The target is a TonB family protein from Cytophagales: MNQMIRCRAKAGLRVLLLLAAMPLLQLCRPTDPNPADNAVYTLAEVDQPPMPAGGDSGLNQFLATNLRYPAEAQRARIMGRLVVDFVVTRQGSITDVQVAQRLGGGCDEEAMRVVKLMPNWTPGQKNGQPVNVKTSKPFSFTML

The starting binder is a 112-residue nanobody: EVQLVESGGGLVQAGGSLRLSCVASGIDISDIVLAWYRQPPGNERDWVATISPRKTKYADSVKGRFTVSRDNAKNTLYLQMNSLEPEDTATYYCWDANNHIWGQGTLVTVSS

Here is the predicted structure of the unmutated complex.
């Protein structure tokens, strides 16, 4: 089976015909999805946990710059803790953002907004391979 | 408020040993995932070891030389470092993977 010349030349139309009849030619072919590529692990199941971007001060500096106390919560003197769940994907992106423990007063929406704004994380690893990891971030809203 | 405070760093000759401690406050460490990282001078922070309630894992560069453990009664994470090499010179940090909190670090210097 010779593949080289015809696949490269005029890859548009001929490659489409060949791919419809014969799947030979390499580049953006989907590999069969491996169900493990979609698996989501807990922190306890991974070897190396995911780590936020931003070097030494990373997540804390990001939060100090971006997290705001909602005016509604300030007026109502709503204080306390909430938890946002999310997945760090095997590519380092943030998905599946949900509030697990609510506080109210607009704080839940603000915490979710900030989590969605986070730059990509270093993904967690299991057996030397990047994996999807479910994790969470607690937030505290306090007034002085 | 959650805090992690490392200690036990210092100057040691190659082949020597040190034991680092990371004392936690504001959390109970028994059920969380903790890790040690290290930052060599002028470099990024590298993973060293992870401890979860059921298992420990190590970076290949330290496996067999370093041991992570925890004492839940003292709320303290340990890193026993044996057979130290100059390339182990770094600031060592403990990391709370559940709360995303770093300690302030402790410097380990391994001289030739």
């Amino acid at each position: 089976m010779n593949q080289m010349i015809r696949c490269r030349a005029k890859a548009g139309l001929r490659v489409l015909l060949l791919l419809a009849a014969m799947p030979l030619l390499q580049l953006c072919r989907p590999t069969d999805p491996n169900p493990a590529d979609n698996a989501v692990y807990t922190l306890a199941e991974v070897d190396q946990p995911p780590m936020p971007a931003g070097g030494d001060s990373g997540l804390n500096q990001f939060l100090a710059t971006n997290l705001r106390y909602p005016a509604e919560a300030q007026r109502a003197r709503i204080m306390g803790r909430l938890v946002v769940d999310f997945v760090v994907t095997r590519q380092g992106s943030i998905t599946d953002v949900q509030v697990a423990q609510r506080l109210g007063g607009g704080c839940d929406e603000e915490a979710m907004r900030v989590v969605k704004l986070m730059p990509n994380w270093t993904p967690g690893q299991k057996n030397g391979q990047p994996v999807n990891v479910k994790t969470s971030k607690p937030f505290s809203f306090t007034m002085l | 408020e959650v805090q992690l405070v490392e200690s036990g760093g210092g100057l040691v000759q190659a082949g020597g040993s040190l034991r680092l401690s990371c004392v936690a406050s504001g959390i109970d460490i028994s059920d969380i995932v903790l890790a040690w990282y290290r930052q060599p001078p002028g470099n990024e922070r590298d993973w060293v070891a992870t401890i979860s309630p059921r298992k420990t894992k190590y970076a290949d560069s330290v496996k067999g030389r370093f041991t992570v453990s925890r004492d839940n009664a003292k709320n303290t994470l340990y890193l026993q470092m044996n057979s130290l090499e100059p390339e182990d010179t770094a600031t060592y940090y403990c990391w709370d993977a559940n709360n995303h909190i770093w300690g302030q670090g402790t410097l380990v210097t391994v001289s030739s």

The site centers on the target's stretch from Leu43 to Asp56, where a short helix leads into a loop, and acidic Glu45 and Asp47 sit near greasy Pro49, Met51 and Pro52. Beside it lie Leu59 on another helix, Trp121 on a loop, and a strand running from Thr135 to Pro138. The nanobody meets the acidic part with CDR2, the middle with framework residues, and the strand with CDR3. Numbering is sequential along each chain, with no antibody scheme applied.

Every structure and outcome here comes from computer modelling of the interface, and nothing has been measured. Each mutant is built on the incumbent, the best design so far, and compared with it. Swaps always refer to the nanobody.

The first mutant pairs V33I with A35Y. Val33, in CDR1, rests against the target's Leu43 and Ala44, while Ala35 only grazes its Pro49. The mutant scores far below the starting design, and the model cannot place it with confidence. Both swaps add bulk, so crowding is a plausible cause.

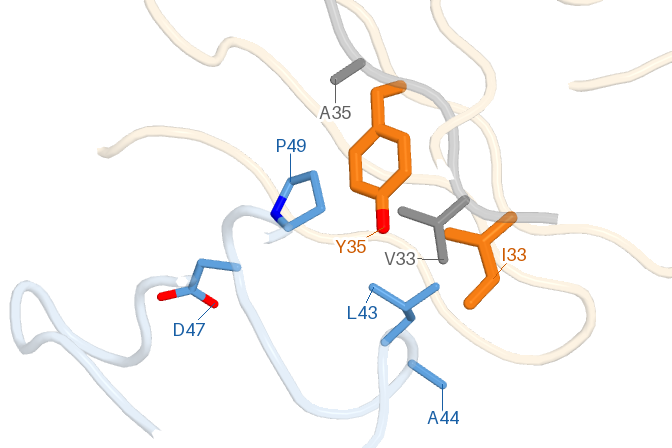
V33I and A35Y near the target's Leu43, Ala44, Asp47 and Pro49, with old side chains in gray, new ones in orange and target residues in blue. Each close-up shows one of several predicted models, with close polar atoms joined by dashes; the text goes by what most predictions agree on, which may be fewer bonds.

Next come S52F, K57Y, N98E and H100Q. In CDR2, Ser52 touches the target's Ala44 and Lys57 its Asp47. In CDR3, Asn98 brushes the target's Leu43, Ser136 and Pro138, while His100 nestles among its Leu59, Trp121, Thr135 and Lys137 and hydrogen-bonds to the Ser136 backbone. The predicted effect is strongly negative. No reliable pose emerges, and the blame cannot be divided among the swaps.

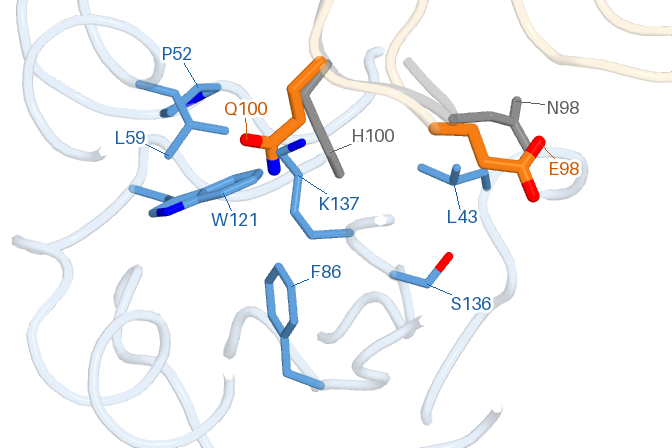
H100Q and N98E overlaid on the incumbent's pose, near the target's Leu43, Leu59, Trp121 and Lys137.

S52D and N98W put an acid against the target's Ala44 and a large ring where Asn98 makes glancing contact. This mutant underperforms badly in silico. It docks differently, with Trp98 leaning on the target's Arg102 and bonding to it through the backbone, while Asp52 finds no lasting partner. An aspartate may be unwelcome so near the target's Glu45 and Asp47, though the tryptophan could also drive the move.

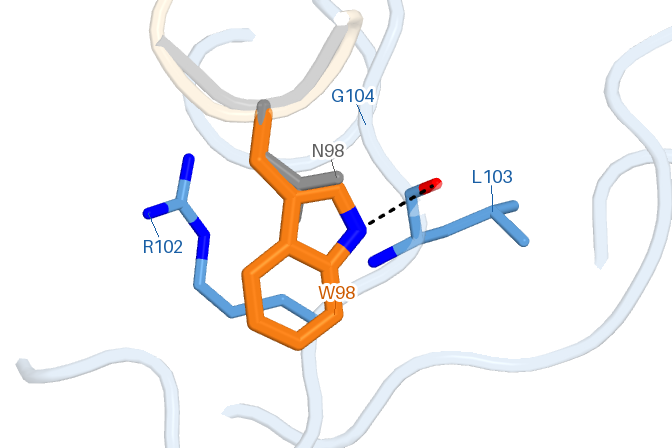
N98W near the target's Arg102, Leu103 and Gly104, with the incumbent overlaid on the mutant's pose.

The same positions, one against the target's Ala44 and one skimming its Leu43, now take S52Y and N98L. The modelled interaction gets much weaker, and the pose is uncertain. Tyrosine may be too large for the serine's spot, but it is not tested apart from the leucine.

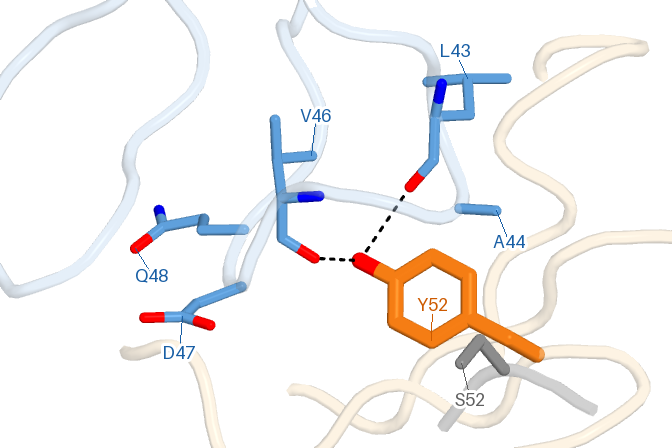
S52Y beside the target's Leu43, Ala44, Val46 and Asp47.

Another mutant combines T50I, K55A, N99S and H100N. Thr50 hydrogen-bonds to the backbone of the target's Asp47 and touches its Pro49. Lys55 forms a salt bridge with that aspartate and bonds to the target's Glu45 backbone, despite its like-charged Lys126 nearby. Asn99 hardly reaches the target's Arg81 and Pro138, and His100 sits against its Trp121. The result scores far below the incumbent, with no dependable pose. Isoleucine and alanine cannot make the polar side-chain bonds they replace, which may explain part of the drop.

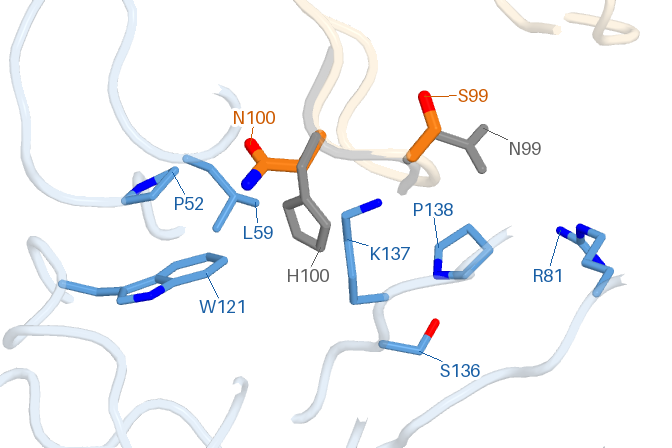
H100N and N99S overlaid on the incumbent's pose, near the target's Arg81, Trp121, Ser136 and Pro138.

D28T, T50S, K55R and K57P arrive together. Asp28 has no regular contact, while Thr50, Lys55 and Lys57 all meet the target's Asp47. The mutant outperforms the starting design in silico and becomes the incumbent, carrying all four swaps forward.

Ser50 keeps the backbone bond, Pro57 still touches the aspartate, and Thr28 stays out of the interface. Arg55 retains the salt bridge and now bonds to the backbones of both the target's Glu45 and Val46. Ser52 also gains a bond to the target's Ala44 backbone. Arginine's broad, donor-rich tip suits a run of exposed carbonyls, although no swap can take sole credit.

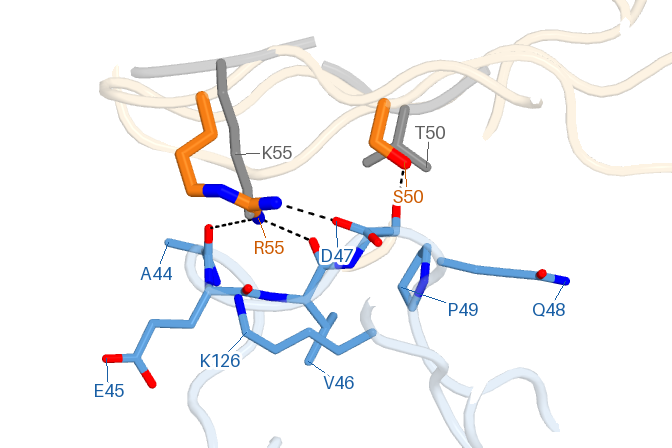
K55R and T50S beside the target's Glu45, Val46, Asp47 and Lys126.

S50D and N98T follow, replacing the hydroxyl that bonds to the target's Asp47 backbone and the asparagine at the edge of the site. The predicted effect is large and negative, and the model settles on no convincing pose. Asp50 would bring a negative charge up against the target's aspartate, making repulsion a reasonable suspect.

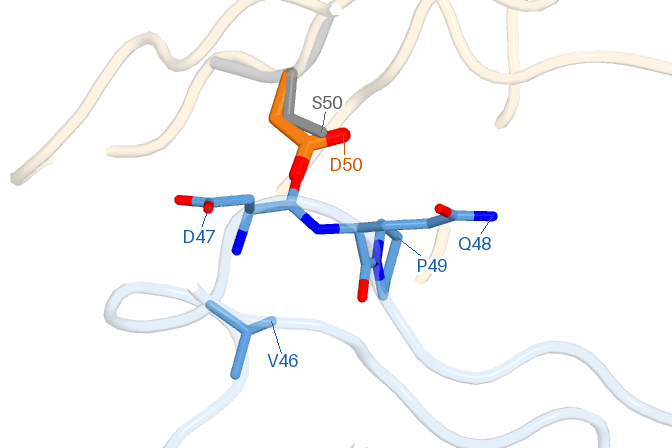
S50D overlaid on the incumbent's pose, beside the target's Val46, Asp47, Gln48 and Pro49.

R55K restores lysine at the position holding the target's Glu45, Val46 and Asp47, while A97F enlarges an alanine lying on its Pro49. The pair underperforms by a wide margin in silico and yields no trustworthy pose. Since lysine docked well in the starting design, suspicion falls more on the phenylalanine, which may not fit.

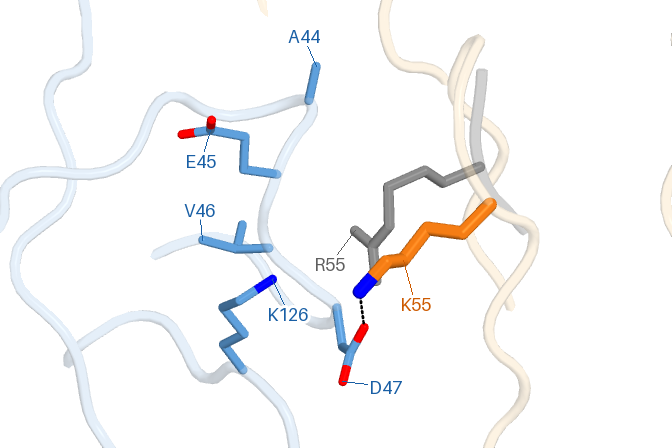
R55K near the target's Glu45, Val46, Asp47 and Lys126.

Now S50T, P57R, N98E and H100L are combined. Ser50 and Pro57 both contact the target's Asp47, Asn98 skims its Leu43, and His100 lies against its Leu59, Trp121 and Lys137. The mutant scores about level with the incumbent, which stays.

Arg57 adds a salt bridge to the target's Asp47, Thr50 reaches its Pro49, and Glu98 rests on its Leu43. Leu100 keeps the histidine's packing but loses the bond to the target's Ser136, and the bonds from Ser52 to its Ala44 and Arg55 to its Val46 also vanish. Gains and losses may simply cancel.

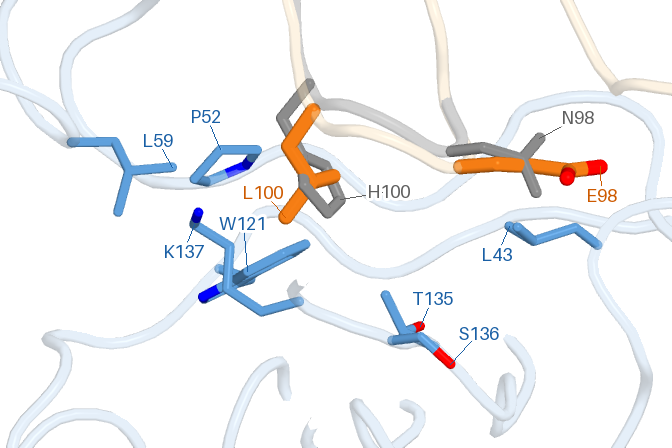
H100L and N98E near the target's Leu43, Leu59, Trp121 and Lys137.

The next set is R55I, P57Y, N98E and H100E. It alters both CDR2 residues at the tip and flank of the target's Asp47, along with the asparagine near its Leu43 and the histidine against its Trp121. The modelled interaction weakens sharply, and no pose is credible. Removing a positive charge and adding negative ones probably suits this acidic site poorly.

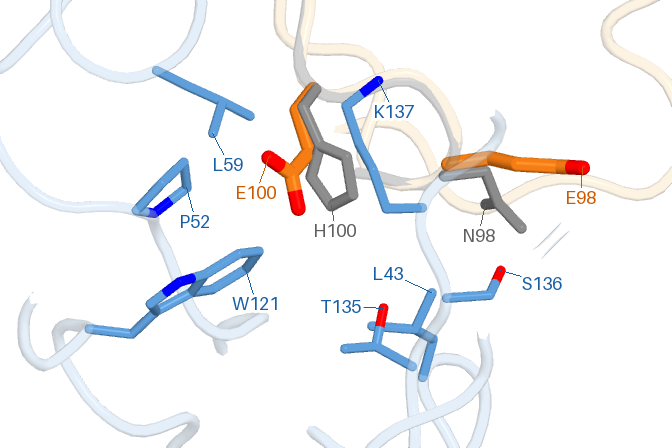
H100E and N98E overlaid on the incumbent's pose, near the target's Leu43, Leu59, Trp121 and Lys137.

R55I is then tried alone, removing the arginine that bridges to the target's Asp47 and bonds to the neighboring backbone. It scores below the incumbent. The nanobody shifts to another pose, with Ile55 against the target's Ile78. Isoleucine offers neither charge nor side-chain hydrogen bonds, so the arginine appears to help anchor CDR2 on the acidic loop.

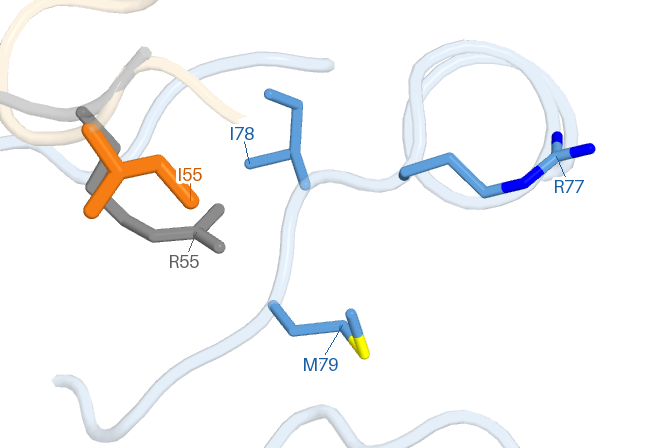
R55I near the target's Arg77, Ile78 and Met79, with the incumbent overlaid on the mutant's pose.

S50T returns, this time with P53K. Ser50 bonds to the target's Asp47 backbone, and Pro53 has no consistent partner. The predicted effect is positive, and both swaps pass into the new incumbent.

Thr50 keeps the same bond and Lys53 makes no steady contact, so the gain looks indirect. The nanobody's Arg54 now forms a salt bridge with the target's Glu45, and its Trp102 bonds to the target's Asp56. Meanwhile, its Arg45 loses a bridge to that aspartate, and some packing on the target's Pro52 and Leu59 disappears. Replacing proline may let CDR2 settle differently.

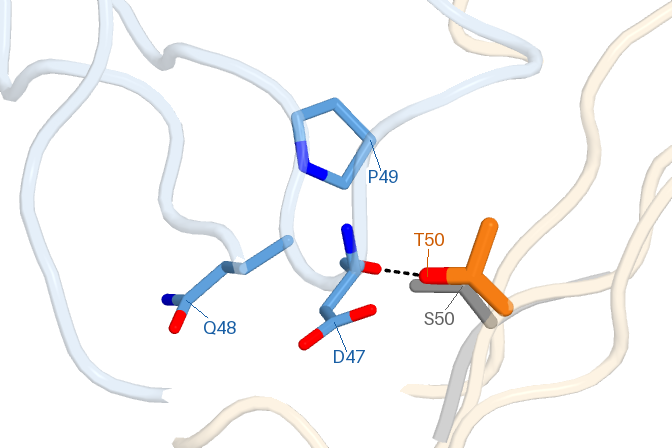
S50T beside the target's Asp47, Gln48 and Pro49.

P57H and H100T change the proline on the target's Asp47 and the histidine that touches its Trp121 and Lys137 and bonds to Ser136. This mutant scores far below the incumbent. His57 hydrogen-bonds to the aspartate and Thr100 to the lysine, but the target's Trp121 and Ser136 lose their partner at position 100. Ser52 also lets go of the target's Ala44, and the Arg54 salt bridge breaks. Threonine may be too short to fill the histidine's place.

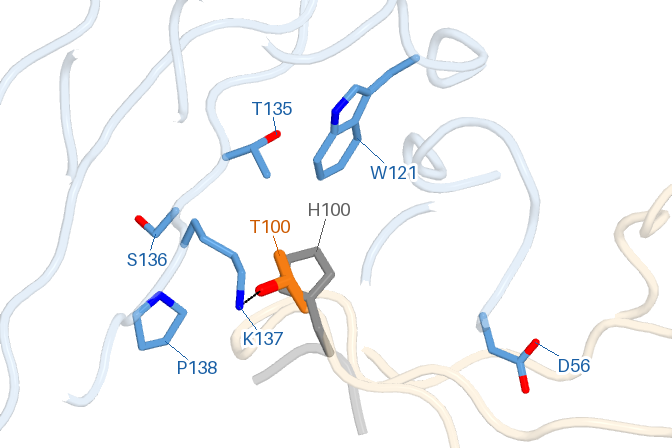
H100T near the target's Trp121, Thr135, Ser136 and Lys137.

H100Y is a single swap of that same histidine, with its contacts to the target's Trp121, Ser136 and Lys137. The modelled interaction gets stronger, and this mutant takes over as incumbent. Tyr100 preserves those contacts, extends to the target's Pro52 and Leu59, and adds a hydrogen bond to its Thr135. The nanobody's Arg45 regains its salt bridge, though a few contacts slip elsewhere. Tyrosine seems to match a pocket with greasy walls and a polar edge.

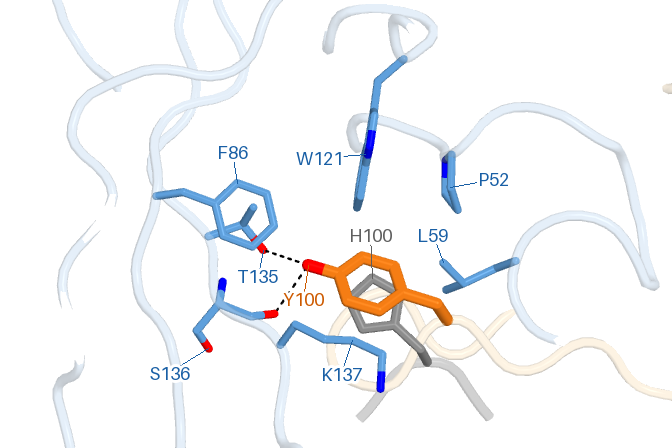
H100Y among the target's Pro52, Leu59, Trp121, Thr135 and Ser136.

S52N, P57R, N98E and Y100F are tested together. Ser52 bonds to the target's Ala44, Pro57 touches its Asp47, Asn98 grazes its Leu43, and Tyr100 fills the pocket. The mutant underperforms heavily in silico. Phe100 packs much as tyrosine does but forms neither hydrogen bond. Asn52 keeps its backbone bond, Glu98 meets the target's Leu43, and Arg57 bridges to its Asp47 while approaching its positive Lys126. The missing hydroxyl and that repulsion may both contribute.

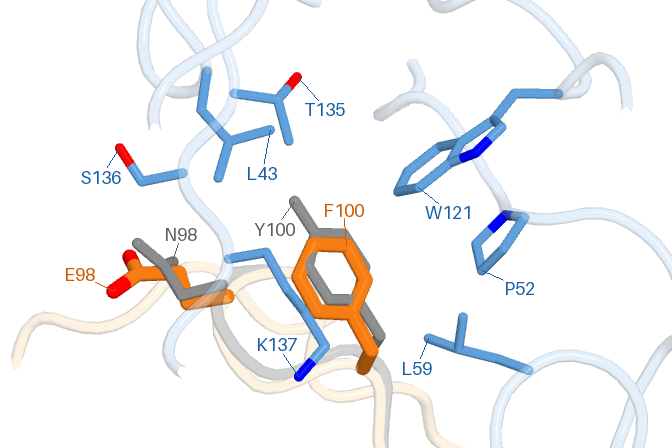
Y100F and N98E near the target's Leu43, Trp121, Thr135 and Ser136.

Y100W, on its own, puts a larger ring in place of the tyrosine bonded to the target's Thr135 and Ser136. Its predicted effect is negative. Trp100 keeps the Ser136 backbone bond and reaches the target's Pro138, but the Thr135 bond is gone, as are the Arg45 salt bridge and some packing on the target's Met51 and Pro52. Extra bulk apparently cannot replace a well-placed hydroxyl.

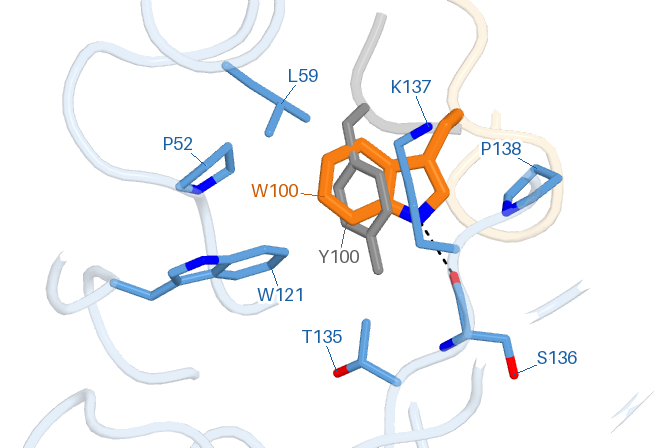
Y100W among the target's Pro52, Leu59, Trp121, Thr135 and Pro138.

S52T and Y100F alter the residues bonded to the target's Ala44 on one side of the site and to its Thr135 and Ser136 on the other. The mutant scores below the incumbent. Both new side chains keep their packing but lose those hydrogen bonds, although Arg55 picks up the target's Ala44 backbone. Either loss could account for the decline.

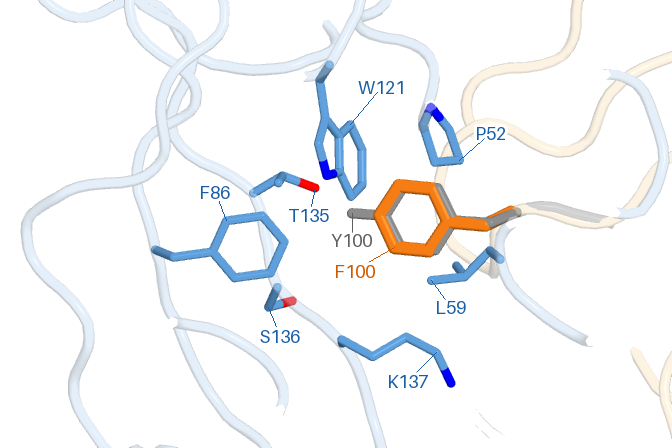
Y100F among the target's Pro52, Leu59, Trp121, Thr135 and Ser136.

The best design overall is therefore the H100Y mutant, which also carries D28T, P53K, K55R and K57P, with position 50 back at threonine. It scores far above the starting nanobody, and its interface is predicted with confidence.

Its sequence is: EVQLVESGGGLVQAGGSLRLSCVASGITISDIVLAWYRQPPGNERDWVATISKRRTPYADSVKGRFTVSRDNAKNTLYLQMNSLEPEDTATYYCWDANNYIWGQGTLVTVSS

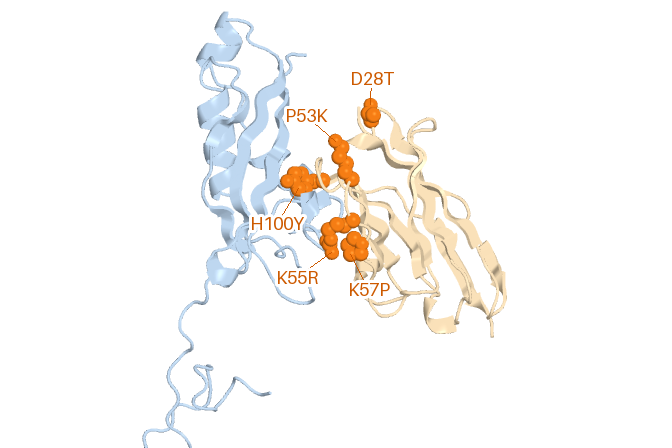
The whole final complex, with the target in pale blue, the nanobody in pale orange and side chains that differ from the start as orange spheres.

The predictions favor a binder that holds both ends of this site. At the target's acidic Glu45 to Asp47 stretch, they favor arginine at nanobody position 55, a small hydroxyl-bearing residue at 50 and serine at 52, all bonding to exposed backbone. At the pocket by the target's Leu59 and Trp121, they favor tyrosine at 100, which combines ring packing with hydrogen bonds to the strand. In between, the nanobody's Tyr37, Trp47, Trp95, Ala97 and Trp102 cover the target's loop, and Arg45 pairs with its Asp56. Of these, only Ala97 is ever varied.

The clearest things to avoid, from single swaps, are isoleucine at 55 and tryptophan at 100. Combined swaps also argue, less firmly, against acids at 50 or 52, added bulk at 33, 35, 52 or 97, and smaller polar residues or a ring without its hydroxyl at 100.